Engineer: How does a binder grip a site where methionines and aromatic rings lie among charged and polar side chains? The target is a DUF4878 domain-containing protein from Bacteroidaceae, and the design is a 71-residue minibinder.

The target sequence is: MKKLTMMLIAACGILLAACSSNTPTNTVEKAFDAMIKGDYETYVRSFYVEDKSEPEKVENDIQDLVKMIQRNAENHPEENIKSYEILKEESSKTGKWVRVGYKLIYQNGKETTSDFYLTKDEDGSWKIQMFGTDKLMEE

The starting binder is: MRKEEFLRQLRENLADPDDPASLETVSFLERKIREVPDDDEEFQRALEEIANFVSALLGPAFLARLRAIMQ

A model of the two together, with the target as the first chain:
Amino acid sequence: MKKLTMMLIAACGILLAACSSNTPTNTVEKAFDAMIKGDYETYVRSFYVEDKSEPEKVENDIQDLVKMIQRNAENHPEENIKSYEILKEESSKTGKWVRVGYKLIYQNGKETTSDFYLTKDEDGSWKIQMFGTDKLMEE
Amino acid sequence: MRKEEFLRQLRENLADPDDPASLETVSFLERKIREVPDDDEEFQRALEEIANFVSALLGPAFLARLRAIMQ
Repeated sequence: MKKLTMMLIAACGILLAACSSNTPTNTVEKAFDAMIKGDYETYVRSFYVEDKSEPEKVENDIQDLVKMIQRNAENHPEENIKSYEILKEESSKTGKWVRVGYKLIYQNGKETTSDFYLTKDEDGSWKIQMFGTDKLMEE
Repeated sequence: MRKEEFLRQLRENLADPDDPASLETVSFLERKIREVPDDDEEFQRALEEIANFVSALLGPAFLARLRAIMQ
């Protein structure tokens, strides 16, 4: 009984470890997967919040961004994300910042290439930094 | 480019009364841009950050129009 229970727990632990991906690249993948599915709230919540001291204001800003993205996606469906490709993951000198390069392919066939810069939030999850990203990789 | 000139070009070139999404986007960008100090170097950095933000959120046509006014 005890050994069989340990085997089942170990199997679940291996499965969880195999599905567990607290990595900068996984944050970006989940964000774009959400965008493709039309789950814009999950996308917006992937971004780093610098000032958490006013949680009601933070929540309102998130919902404003969600509405803006949703409206744009409804009015410009040919520019919705069709698919993406992760190109690279590169850590800063201290490991505090990670640059994730990506390519987006849109429904109209256009492509863009850009970078996200990520840092760990207080809960240990990787979040995308929206602003102040120049020179972060020098840290 | 001075911040006031950029804000004027943003509204003139990107706000389309027949496209409510463009109006909401321009209003959001105006709010964020007004939070940036008037220093020319800091404003230029803020423009590149805004372009990165737009590329991730709004799609290539809006980004192309935004970059055209950034010069």

Analyst: It has to cover the greasy surface while giving nearby polar groups suitable partners. Every structure and binding verdict here is computed from a predicted interface, not measured. Each candidate builds on the running best, initially the starting binder.

Engineer: How does changing F to Y at position 53 and L to K at position 57 affect binding?

Analyst: It sharply erodes predicted binding. In binder helix 3, F53 rests against target L65 and M130, and L57 against target Y43 and I69. The candidate has no reliable pose. Burying a long, charged lysine or an added hydroxyl could be costly, but their effects cannot be separated.

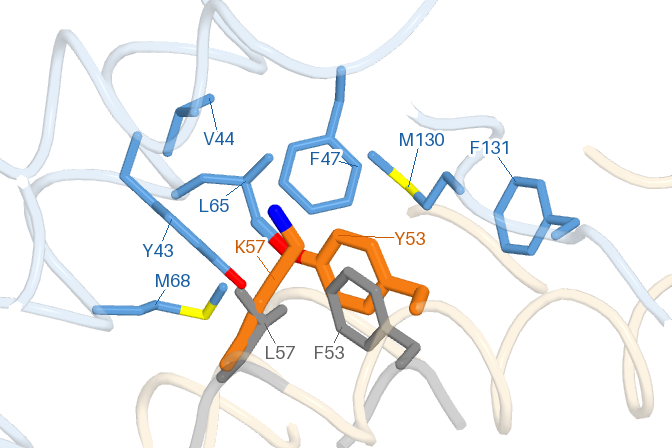
L to K at position 57 and F to Y at position 53, old side chains gray and new orange, with target residues including Y43, L65 and M130 in blue. Dashes in these pictures mark polar contacts in a single prediction; the text goes by what most predictions agree on, which may be fewer bonds.

Engineer: With A to I at position 21 and L to Y at position 58, is binding tighter than in the running best?

Analyst: No, it is predicted to be far weaker. Binder A21 sits against target R71, N72 and N75, and binder L58 also meets that N72. Both substitutions add bulk, so crowding is plausible, though the new placement is uncertain.

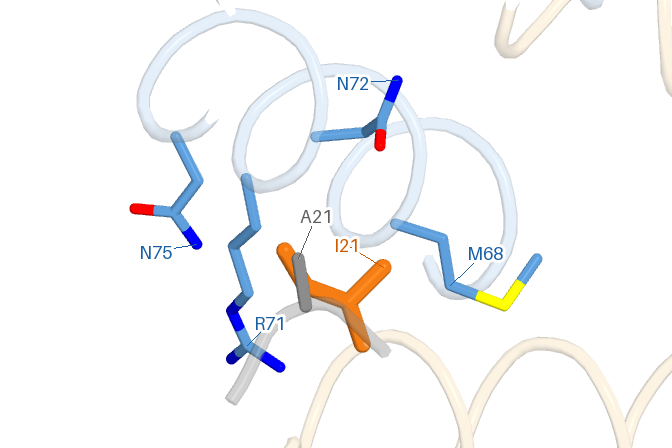
A to I at position 21, with target M68, R71, N72 and N75.

Engineer: Do A to V at position 56 and F to Y at position 62 improve binding?

Analyst: No, they make predicted binding worse. Binder A56 touches target F116 and hydrogen-bonds through its backbone to target Y43, while binder F62 has no consistent partner. Branched valine may fit poorly, but no trustworthy pose settles which substitution matters.

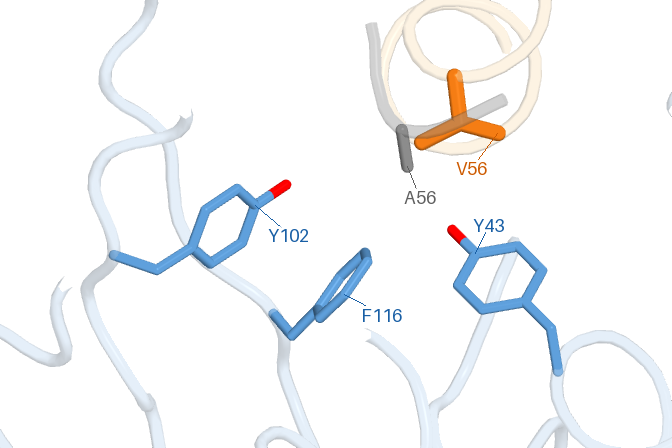
A to V at position 56, overlaid on the earlier pose, with target Y43, Y102 and F116.

Engineer: Briefly, what does E to D at position 49 do to binding?

Analyst: It boosts predicted binding, and this candidate becomes the running best. The helix 3 residue still touches target F131 and hydrogen-bonds to the backbone of G132. It loses a bond to target T133 but no longer sits close to the negative D134. The shorter acid probably eases repulsion.

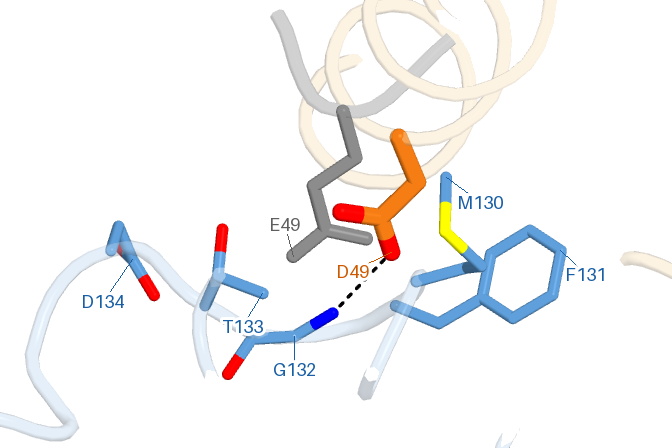
E to D at position 49, with target M130 through D134.

Engineer: Does the candidate with P to H at position 20 and E to K at position 24 bind more tightly?

Analyst: No, less tightly in the prediction. Position 20 makes little contact either way. In helix 2, binder E24 lies against target M68 and forms a salt bridge with R71; lysine pairs with target D64 instead, and the pose shifts. The charge reversal may draw the helix out of a better arrangement, though it is not tested alone.

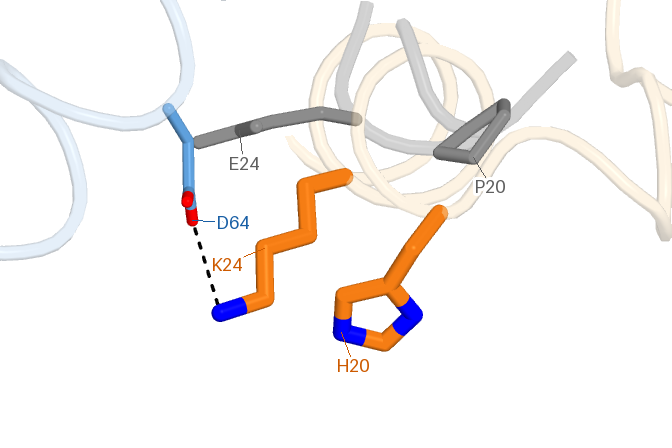
E to K at position 24 and P to H at position 20, with the old binder overlaid on the new pose and target D64 drawn.

Engineer: Do T to L at position 25 and G to D at position 59 improve binding?

Analyst: No, modelled binding is much worse, with no dependable pose. Binder T25 touches target M68, while G59, in a binder loop, grazes target N72 and E79. Aspartate might repel that glutamate or strain a turn that suits glycine, but this pair alone cannot assign blame.

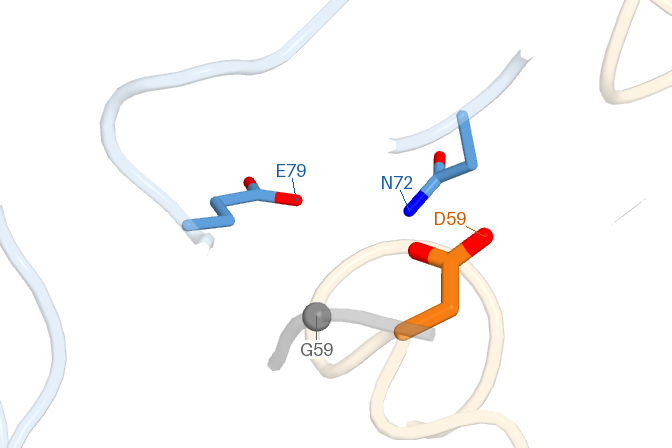
G to D at position 59, with target N72 and E79.

Engineer: How does binding change with D back to E at position 49 and L to Y at position 57?

Analyst: Predicted binding drops steeply. The reversal undoes an earlier gain, and binder L57 is nestled among target Y43, F47, M68 and I69, where tyrosine may be too large. Without a reliable pose, that remains an inference.

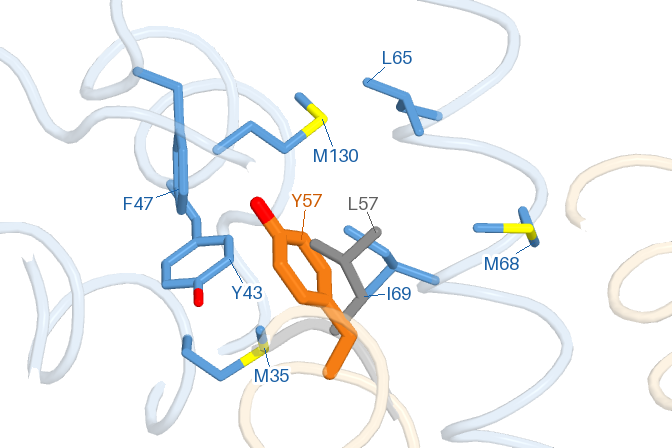
L to Y at position 57, with target residues including Y43, F47, M68 and I69.

Engineer: Does G to K at position 59 give tighter binding than the running best?

Analyst: No, the prediction is weaker. Lysine gains packing and a hydrogen bond with target N72, but binder contacts with target N75, F116 and F47 are lost or rearranged. Since candidates with either charge here fare poorly, the loop may need glycine's small size or flexibility.

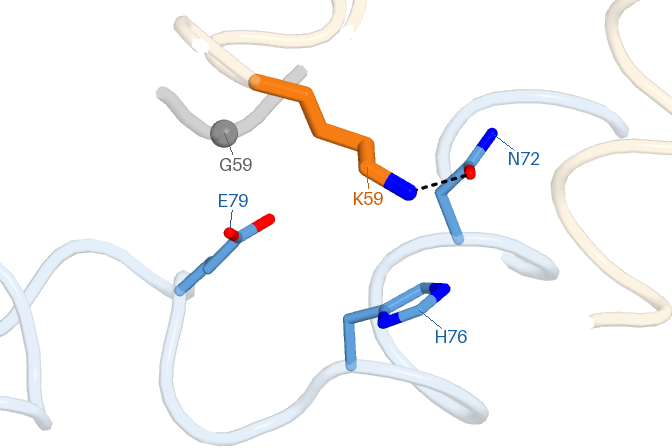
G to K at position 59, with target N72, H76 and E79.

Engineer: Does T to L at position 25 improve binding on its own?

Analyst: No, it is predicted to be roughly neutral, so threonine stays. Both side chains lie against target M68. This points to the aspartate at binder position 59 as the likelier problem in the earlier pair.

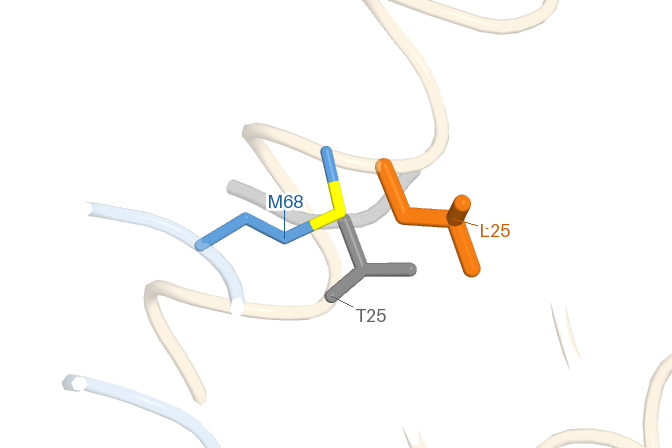
T to L at position 25, with target M68.

Engineer: Explain how L to I at position 58 changes binding.

Analyst: It strengthens computed binding and joins D49 in the running best. At the end of helix 3, leucine leans on target N72. Isoleucine reaches target M68 while its backbone hydrogen-bonds to N72, and binder L57 gains contact with target L65. The different branching seems to seat the helix end better without adding bulk.

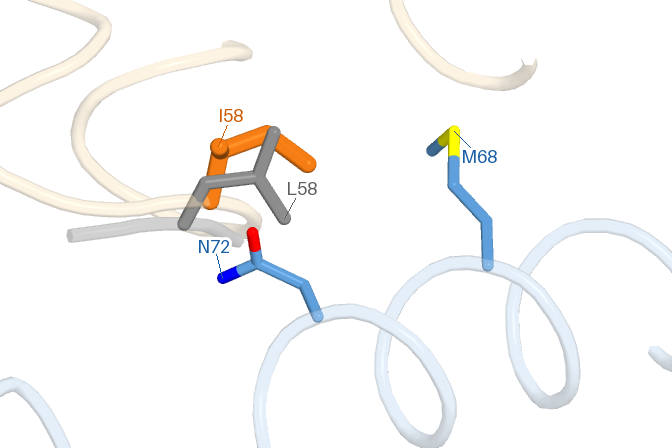
L to I at position 58, with target M68 and N72.

Engineer: Does the candidate with A to S at position 61 bind more tightly?

Analyst: No, about as tightly by prediction, so alanine stays. In helix 4, serine keeps the backbone hydrogen bond to target E79 and adds side-chain bonds to E79 and K110. These may merely replace bonds to water, and binder F28 also loses touch with target L65.

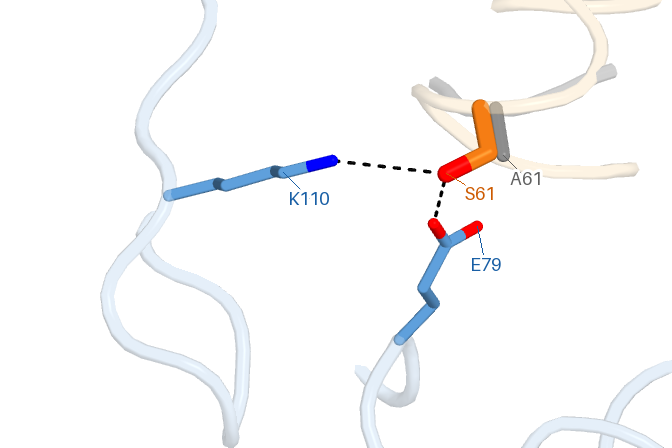
A to S at position 61, with target E79 and K110.

Engineer: Does I to T at position 58 improve binding?

Analyst: No, it worsens predicted binding. Threonine only brushes target N72, losing the backbone bond there and the packing against target M68. It is branched like isoleucine but smaller and polar, which suggests that hydrophobic surface matters alongside shape.

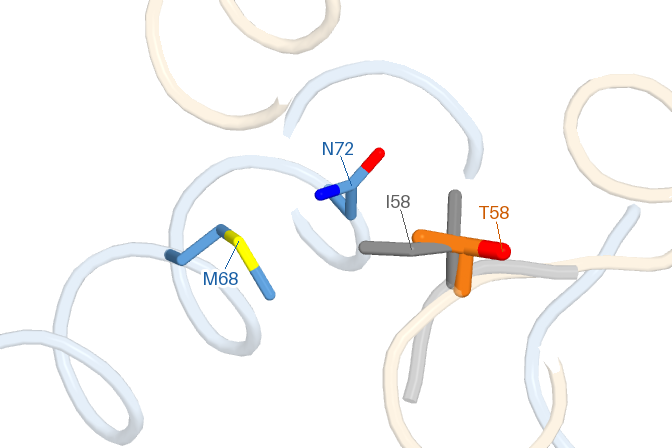
I to T at position 58, with target M68 and N72.

Engineer: What happens to binding with N to R at position 52 and S to L at position 55?

Analyst: Predicted binding rises, and both substitutions enter the running best. The old helix 3 residues hardly reach the target. Arginine now lies against target Y117 and hydrogen-bonds to T133, while leucine meets target T112. Longer side chains plausibly extend the interface over the target's strands, though neither earns the credit alone.

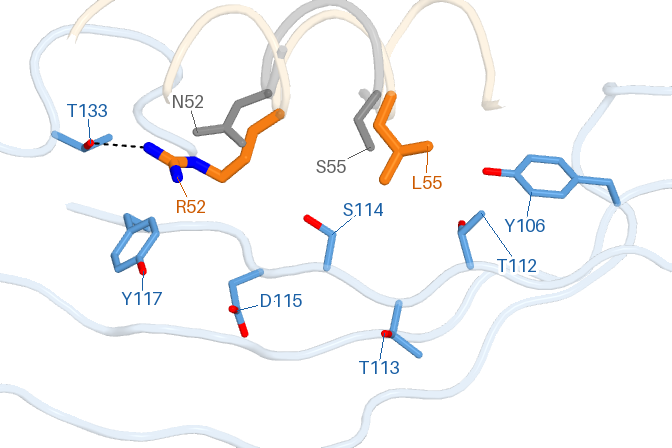
N to R at position 52 and S to L at position 55, with target residues including T112, Y117 and T133.

Engineer: With R to K at position 45 and L to S at position 57, does the candidate bind more tightly?

Analyst: Yes, more tightly in the prediction, and both carry forward. Lysine still touches target D134 but lacks arginine's salt bridge. Serine keeps contact with target Y43 and I69 and adds a hydrogen bond to Y43, while binder F53 takes over contact with target F47. A small hydroxyl-bearing residue may fit where lysine and tyrosine are too long, but its contribution is not isolated.

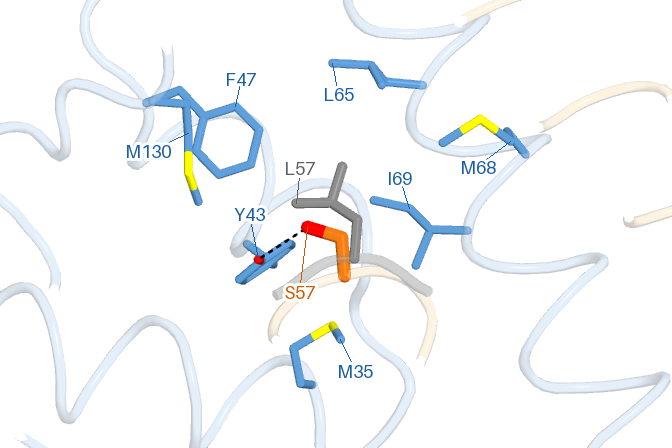
L to S at position 57, with target residues including Y43, F47 and I69.

Engineer: Does E to I at position 42 improve binding?

Analyst: No, the computed effect is roughly neutral, and glutamate stays. Its salt bridge to target K135 disappears, and isoleucine finds no lasting partner. That ion pair apparently contributes little.

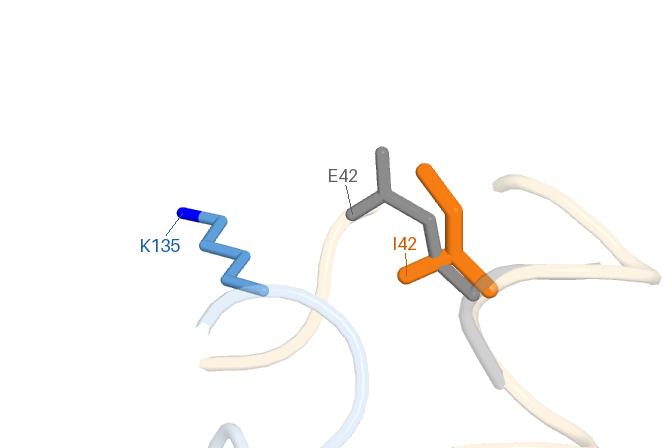
E to I at position 42, with target K135.

Engineer: How does R to K at position 52 change binding?

Analyst: It leaves predicted binding about as it is, so arginine stays. Contact with the ring of target Y117 gives way to a salt bridge with target D115. A long, positive side chain seems to have two comparable ways to engage this strand.

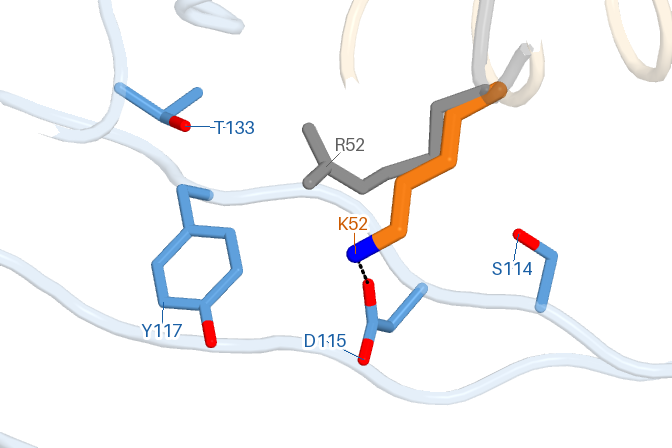
R to K at position 52, with target S114, D115, Y117 and T133.

Engineer: Do K to Y at position 32 and A to Y at position 61 make binding tighter?

Analyst: No, it is expected to be about as tight, and neither is kept. Position 32 touches target F131 either way. Position 61 retains its backbone bond to target E79 and adds packing there. Backbone bonding needs no particular side chain, which may explain this position's tolerance.

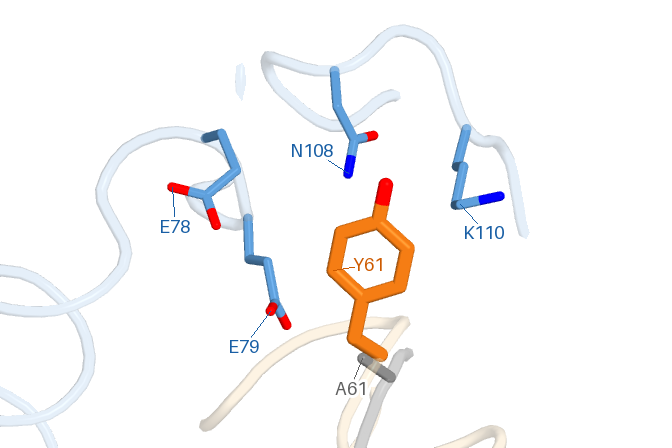
A to Y at position 61, with target E78, E79, N108 and K110.

Engineer: Which design comes out best overall?

Analyst: The candidate that adds K45 and S57 to the earlier D49, I58, R52 and L55. Its predicted binding is far better than the starting binder's, and its interface is modelled with confidence.

Its sequence is: MRKEEFLRQLRENLADPDDPASLETVSFLERKIREVPDDDEEFQKALEDIARFVLASIGPAFLARLRAIMQ

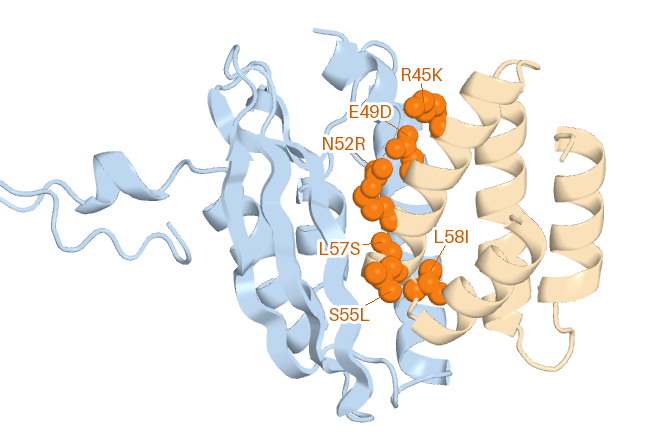
The whole final complex, target pale blue and binder pale orange, with side chains that differ from the start as orange spheres.

Engineer: What does this target want from a binder?

Analyst: The predictions favor a hydrophobic center, with binder F28 and F53 together covering target F47, L65, M68, M130 and F131. Around it, binder A21 fits against a target helix, E24 pairs with target R71, and the backbone of A61 bonds to target E79.

The clearest preferences, from single substitutions, are a short acid at binder position 49, isoleucine at 58 and glycine at 59. The reasons are less certain: in the final model, binder D49 is again near target D134, though it also bonds to G132 and T133, and binder I58 touches only target N72. Paired substitutions support a long positive residue at 52 with leucine at 55, and serine at 57 with lysine at 45. Positions 25, 32, 42 and 61 tolerate the alternatives tried.

The predictions disfavor charged residues at 59 and threonine at 58. More tentatively, they argue against large side chains at 57, extra bulk at 21, 56 or 58, tyrosine at 53 and charge reversal at 24. An added hydrogen bond or salt bridge does not by itself ensure stronger predicted binding.